Shaping a nanobody to the helical face of a nucleotidyltransferase

The binder covers a mostly helical surface on a nucleotidyltransferase from the Patescibacteria group. Helices near the two ends of the target chain supply most of this surface, which mixes hydrophobic side chains with charged and polar ones and runs into the C-terminal tail. The structures, like every gain or loss in binding described here, come from computation rather than measurement.

Target sequence: MSKLEALFQQFQKAVARLKDVLEQEKNEYIRDSAIQRFEFTFDLSWKLIKTFLEENRGVICASPKGCFREAYAQSVLDYDEGWIEMTDTRNKTAHIYREELADEIYSKLSVYLNLFNELIEKLEKLSEN

Starting nanobody: QVQLVESGGGLVQAGGTLKLSCAASGSTSSININAWYRQAPGKQRELVASITLVGYTRYADSVKGRFTISKDNAENTLYLRMNSLKPEDTAVYYCKAMLISGSRLVAYWGQGTQVTVSS

Backbone model:
Amino acid sequence: MSKLEALFQQFQKAVARLKDVLEQEKNEYIRDSAIQRFEFTFDLSWKLIKTFLEENRGVICASPKGCFREAYAQSVLDYDEGWIEMTDTRNKTAHIYREELADEIYSKLSVYLNLFNELIEKLEKLSEN
Amino acid sequence: QVQLVESGGGLVQAGGTLKLSCAASGSTSSININAWYRQAPGKQRELVASITLVGYTRYADSVKGRFTISKDNAENTLYLRMNSLKPEDTAVYYCKAMLISGSRLVAYWGQGTQVTVSS
Repeated sequence: MSKLEALFQQFQKAVARLKDVLEQEKNEYIRDSAIQRFEFTFDLSWKLIKTFLEENRGVICASPKGCFREAYAQSVLDYDEGWIEMTDTRNKTAHIYREELADEIYSKLSVYLNLFNELIEKLEKLSEN
Repeated sequence: QVQLVESGGGLVQAGGTLKLSCAASGSTSSININAWYRQAPGKQRELVASITLVGYTRYADSVKGRFTISKDNAENTLYLRMNSLKPEDTAVYYCKAMLISGSRLVAYWGQGTQVTVSS
């Protein structure tokens, strides 16, 4: 199993797990689990993009925002400010001191889930003979 | 070699229904059959519908509300239910799958099945 194949499989599983938890009735446990699943899914998303760009485009990126901008420049992603905003949200998850911040982050996760699904769809569409 | 086999095409009157199926022949457990495309005479091949492993779907605007893509994971079979068919839906319909081979995203296409909608 190649690095790219492994990352893509892991990402799809992470997206599925994030989708599943967001379908549950919200409580503190569901919210905190959803945030954790978002963190993992986000981290996989930019690593997947980084690996794809290096192996398929010969392009190197070294940070989440850098990888999302480069992916847009390489037509791997459609333009959406949400990828940059999601990075800022991910950084906030490292330092959640208050329930209000956790609830704010949780409220954005469905929109972020859509972006993750769009990445899967785009990579599948980019496949060639 | 992986081959995708479409079935269920044919001639139908406007307003009718068809259900297309696509399955892989050959030995590969990692192939993901995930999309239907169509090509009308003199036109470019266009995406009709797609579905991800997590169940998210996308439809061309021209078929939204009339067509439904689905997948049976146990049988690894992709379906397209086409309702309220119009003459402009006349085309050869192709299923598409993806396989990751090394560092490449590789596409496999079916040979196509003709759908003809008469007025």

Residues are numbered sequentially along each chain, not by an antibody scheme. All changes are in the binder, and each variant is compared with its parent, the best design up to that point.

1. N32Q + N34S, in CDR1, is predicted to favor binding to the target. Both asparagines originally hydrogen-bond to target E124. The longer Q32 instead bonds to target E5 and Q12 and lies against F8 and Q9, while S34 makes no steady contact. Binder I33 and Y37 take up contacts with E124, I33 also meets target F8, and binder T52 and V54 give up some packing. Wider coverage of the N-terminal helix may explain the gain, though neither change can be credited alone. This variant becomes the parent.

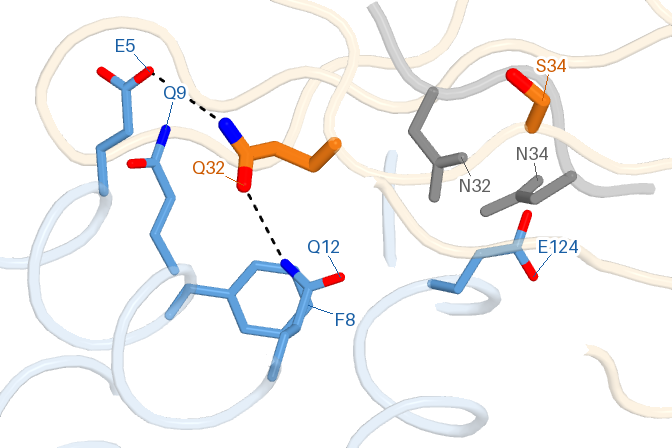
N32Q + N34S beside target E5, F8, Q9, Q12 and E124, with old side chains gray, new ones orange and target residues blue. Dashes in these pictures mark polar contacts in a single prediction; the text counts only contacts that most of the models share.

2. With K96P, in CDR3, the predicted hold on the target loosens greatly. The parent's lysine forms a salt bridge with target E124 and hydrogen-bonds to its backbone and to S127. The variant has no reliable binding pose. Proline offers neither the charge nor the reach for these contacts, and it may also distort the base of the loop.

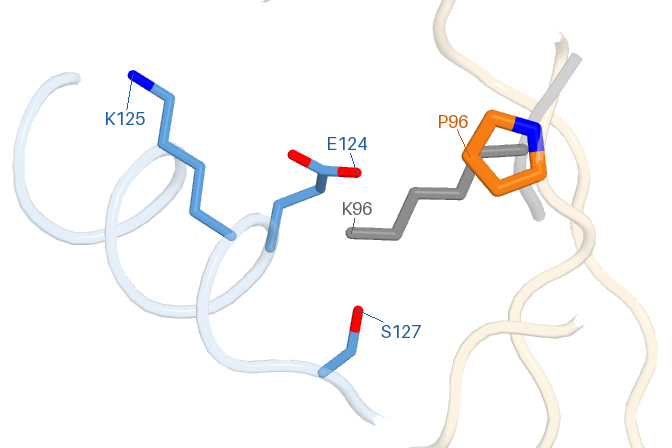
K96P laid onto the parent's pose, with target E124, K125 and S127.

3. A107V renders the binder far less sticky toward the target in the model. In CDR3, A107 rests against target S127 and E128 and shares a backbone hydrogen bond with E128. With valine, no convincing complex emerges. Where two backbones approach so closely, there is probably little room for a branched side chain.

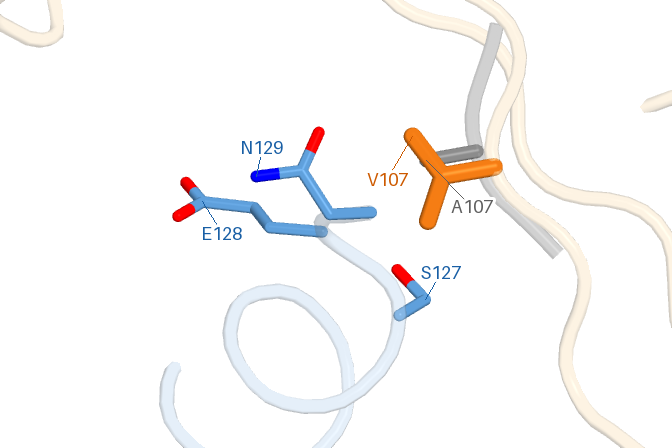
A107V with target S127, E128 and N129.

4. Y56T + A107N is predicted to disfavor binding strongly. In CDR2, Y56 lies against target K19 and N117 and hydrogen-bonds to N117, while A107 holds the tail. The variant cannot be placed on the target with confidence. Losing the ring and crowding the tail are both plausible causes, and this pairing cannot separate them.

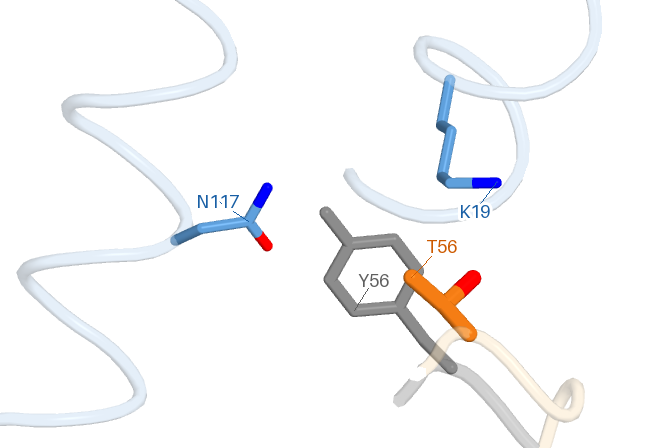
Y56T laid onto the parent's pose, with target K19 and N117.

5. With I100L, the computed hold loosens. Either side chain at this CDR3 position packs against target L4, E5 and F8. Elsewhere, binder L47 loses target E121 and K125 and binder L53 loses Q12, while binder V54 gains Q12 and L105 gains L126. Moving the branch point may shift how the whole nanobody sits, since the local contacts do not explain the loss.

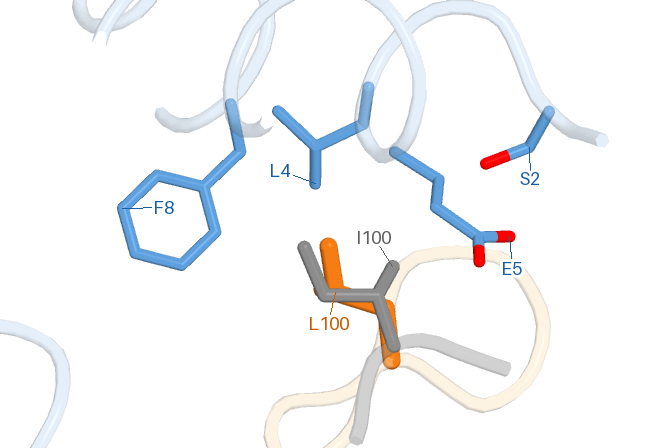
I100L with target S2, L4, E5 and F8.

6. Y108M is expected to make the binder much less sticky. This CDR3 tyrosine only grazes target N129, yet replacing it leaves no dependable pose. The contacts do not account for so large an effect. The ring may support the conformation of the loop itself.

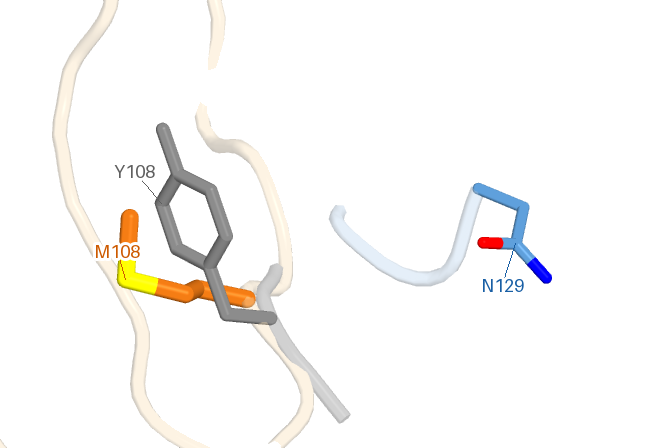
Y108M with target N129.

7. L53I, in CDR2, has a roughly neutral influence on predicted binding. Leucine touches target Q9 and Q12, whereas isoleucine keeps only Q9. Packing against Q12 from this position therefore seems dispensable. With no clear gain, the parent keeps L53.

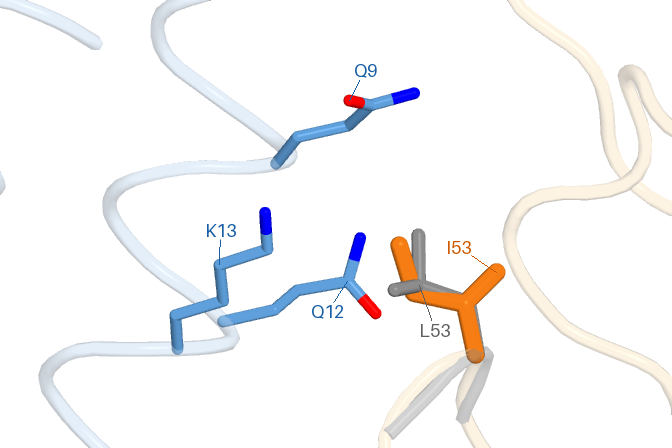
L53I with target Q9, Q12 and K13.

8. With R58E + A107N, the modelled hold loosens sharply. In CDR2, R58 forms a salt bridge with target E121 and lies against N117. The variant yields no credible pose. Glutamate would bring a negative charge toward E121, but asparagine also replaces the alanine at the tail, so charge reversal cannot be blamed alone.

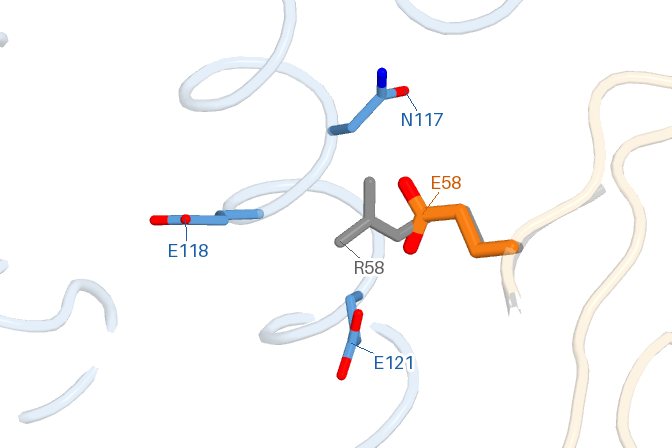
R58E laid onto the parent's pose, with target N117, E118 and E121.

9. V106K leaves the binder about as sticky as its parent in the prediction. This CDR3 valine just brushes target S127 and E128, and lysine does likewise, adding a slight touch on N129. No salt bridge forms with E128, which suggests that the side chain points mostly toward solvent. V106 stays.

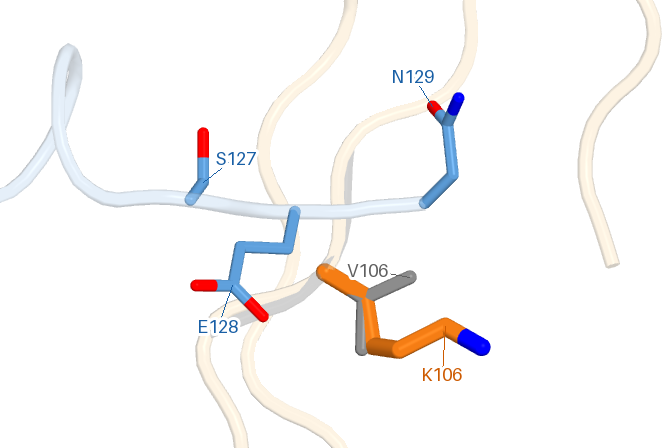
V106K with target S127, E128 and N129.

10. Y56N, in CDR2, heavily disfavors binding in the model. The tyrosine's packing on target K19 and N117 and its hydrogen bond to N117 give way to an uncertain pose. Asparagine can form hydrogen bonds, but probably lacks the length and broad surface to span the two helices. The same shortcoming would apply to threonine in variant 4.

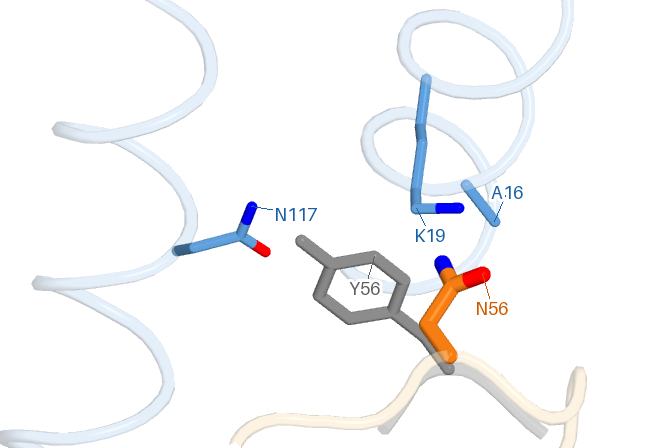
Y56N laid onto the parent's pose, with target A16, K19 and N117.

11. With T52Y, in CDR2, the predicted hold tightens. Threonine scarcely reaches target Q12, whereas tyrosine packs against Q12 and I120 and hydrogen-bonds to N117. Nearby, binder L53 exchanges its packing on Q12 for a backbone hydrogen bond, and binder Y56 gains target A16. The ring appears to fill unused space between the helices, covering a hydrophobic side chain while finding a partner for its hydroxyl. This variant becomes the parent.

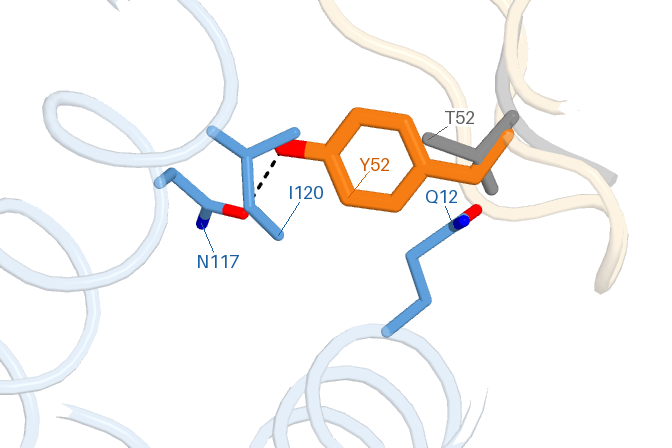
T52Y with target Q12, N117 and I120.

12. S30R, in CDR1, makes the modelled binder no more or less sticky. Serine makes only glancing contact with target E5, and arginine forms a salt bridge with it. An exposed ion pair often gains little once water is displaced and a flexible side chain is fixed, which may be the case here. S30 is retained.

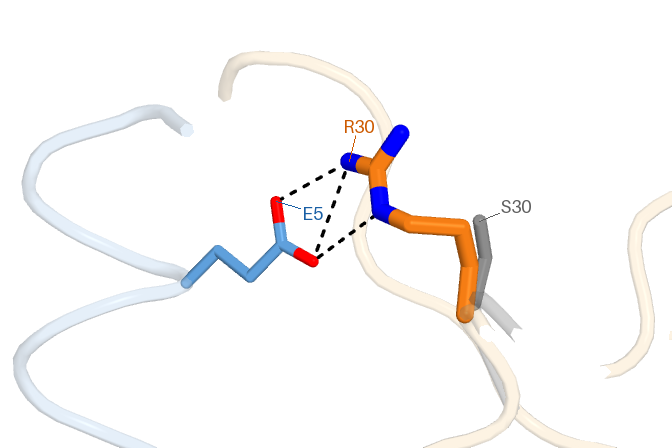
S30R with target E5.

13. V106I + A107P, in CDR3, is computed to disfavor binding severely. V106 is marginal to the interface, but A107 pairs its backbone with target E128. No trustworthy pose remains. Proline has no backbone NH to donate and restricts the chain, making it the likelier cause, although neither change is tested alone.

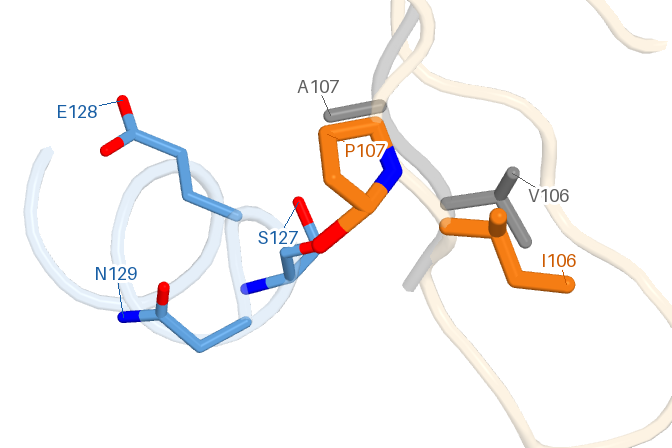
V106I + A107P with target S127, E128 and N129.

14. With I33V, the predicted hold is essentially unchanged. Both residues at this CDR1 position sit against target F8 and E124. Valine keeps the branch at the beta carbon, and the extra carbon of isoleucine appears to add little. The parent keeps I33.

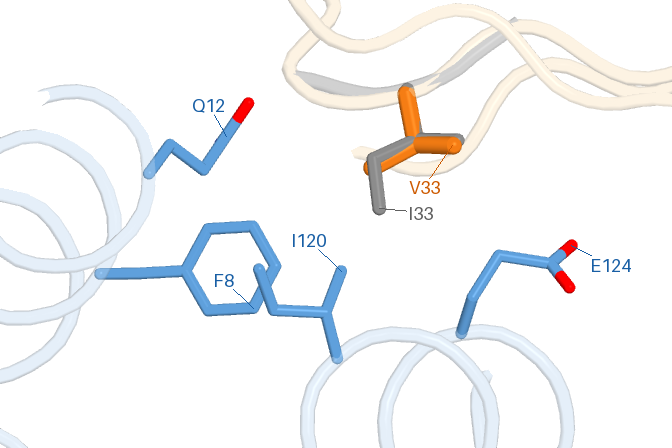
I33V with target F8, Q12, I120 and E124.

15. Q32L + A107S is expected to leave the binder about equally sticky. L32 preserves the packing on target F8 and Q9 and bonds to Q12 through its backbone, but the hydrogen bond to E5 disappears, as does that from binder L53 to Q12. S107 keeps target S127 and the backbone bond to E128, though it no longer packs on E128. Serine is apparently small enough for this site. Neither change is carried forward.

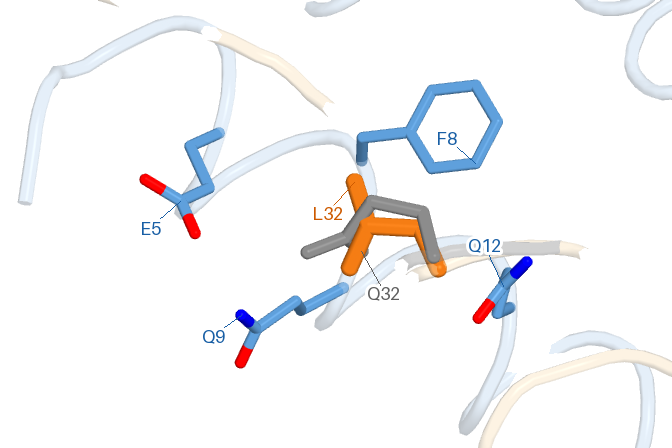
Q32L with target E5, F8, Q9 and Q12.

16. S30T + I33L, in CDR1, strongly disfavors predicted binding. S30 hardly meets target E5, while I33 nestles against F8 and E124. The variant finds no secure pose. Since position 30 accepts arginine and position 33 accepts valine, the loss of beta branching at 33 is a reasonable suspect, but the threonine cannot be excluded.

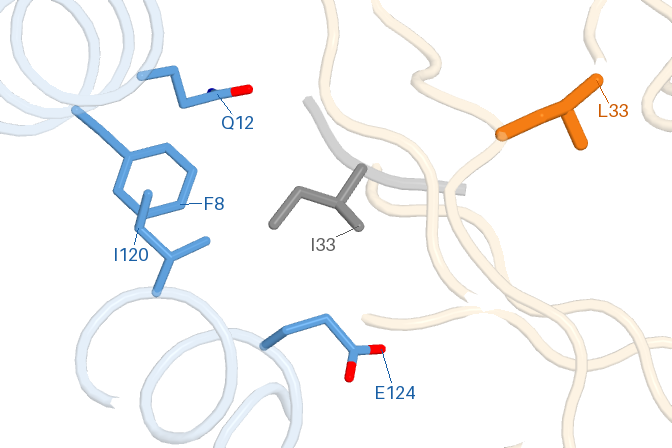
I33L laid onto the parent's pose, with target F8, Q12, I120 and E124.

17. With M98N + A107H, in CDR3, the computed hold loosens markedly. M98 lies across target F8, E124 and S127, and A107 adjoins S127 and E128. The model no longer settles on a complex. Asparagine would put a short polar group beside F8, and histidine would add bulk at the tail, so either could be responsible.

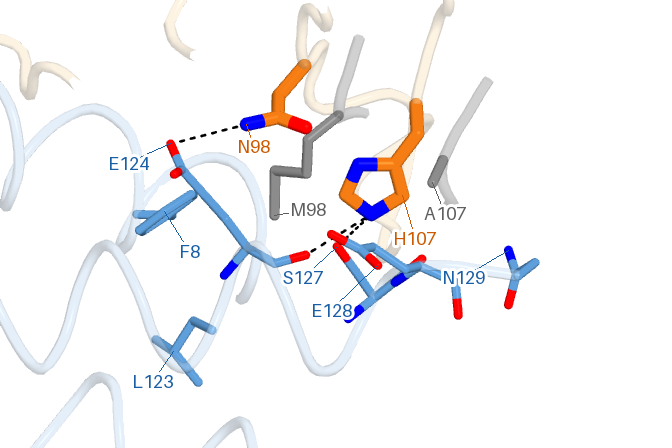
M98N + A107H with target F8, L123, E124, S127, E128 and N129.

18. R58S + K96L renders the binder far less sticky in the prediction. In this parent, R58 in CDR2 bonds to target N114, lies against N117 and pairs with E121, while K96 in CDR3 engages E124 and S127. Without them, the pose is unresolved. Removing both salt bridges to the C-terminal helix is a likely explanation, though the share of each is unknown.

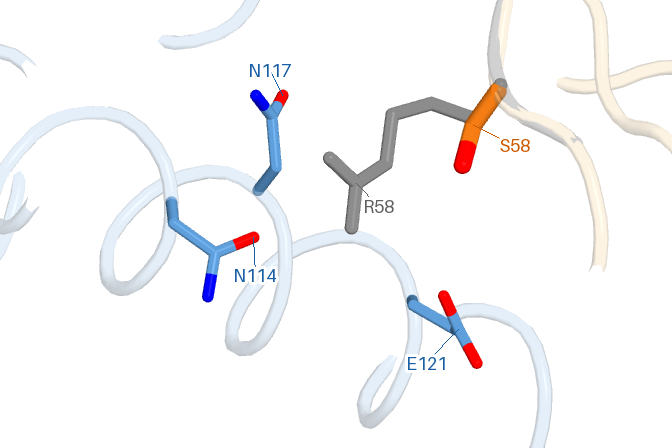
R58S laid onto the parent's pose, with target N114, N117 and E121.

The best design overall is variant 11, which carries N32Q + N34S + T52Y. Its interface is modelled with confidence, and its predicted binding is far better than that of the starting nanobody.

Final sequence: QVQLVESGGGLVQAGGTLKLSCAASGSTSSIQISAWYRQAPGKQRELVASIYLVGYTRYADSVKGRFTISKDNAENTLYLRMNSLKPEDTAVYYCKAMLISGSRLVAYWGQGTQVTVSS

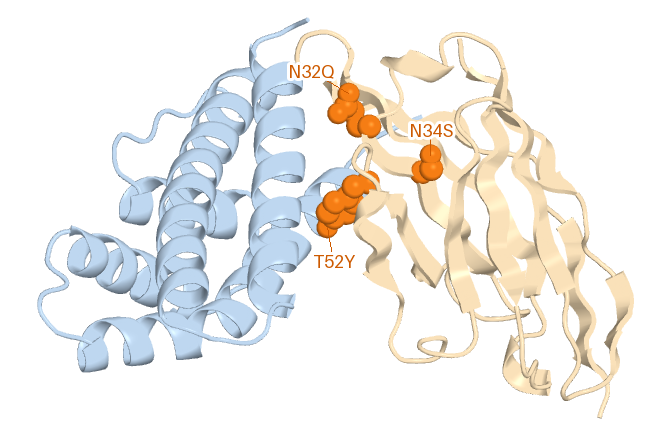
The final complex, with the target pale blue, the binder pale orange and side chains that differ from the start as orange spheres.

The predictions favor a binder that spans both terminal helices and follows the target's tail. Around target F8, they favor hydrophobic packing from isoleucine or valine at binder position 33, methionine at 98 and isoleucine rather than leucine at 100, with glutamine or perhaps leucine at 32. Between the helices, they favor tyrosines at 52 and 56, each combining ring packing with a hydrogen bond to target N117. Long, positive side chains at binder positions 58 and 96 complement target E121 and E124, although the evidence at 58 comes only from paired changes.

At the tail, binder L105 and A107 pair their backbones with target E128, and the predictions favor keeping position 107 as small as alanine or serine. Binder Y108 is also best retained despite its slight contact. The changes to avoid are bulk or branching at 107, proline at 96 or 107, short polar residues at 56, and loss of the positive charges facing the C-terminal helix. Added positive charge at the rim, at binder position 30 or 106, is tolerated but brings no predicted gain.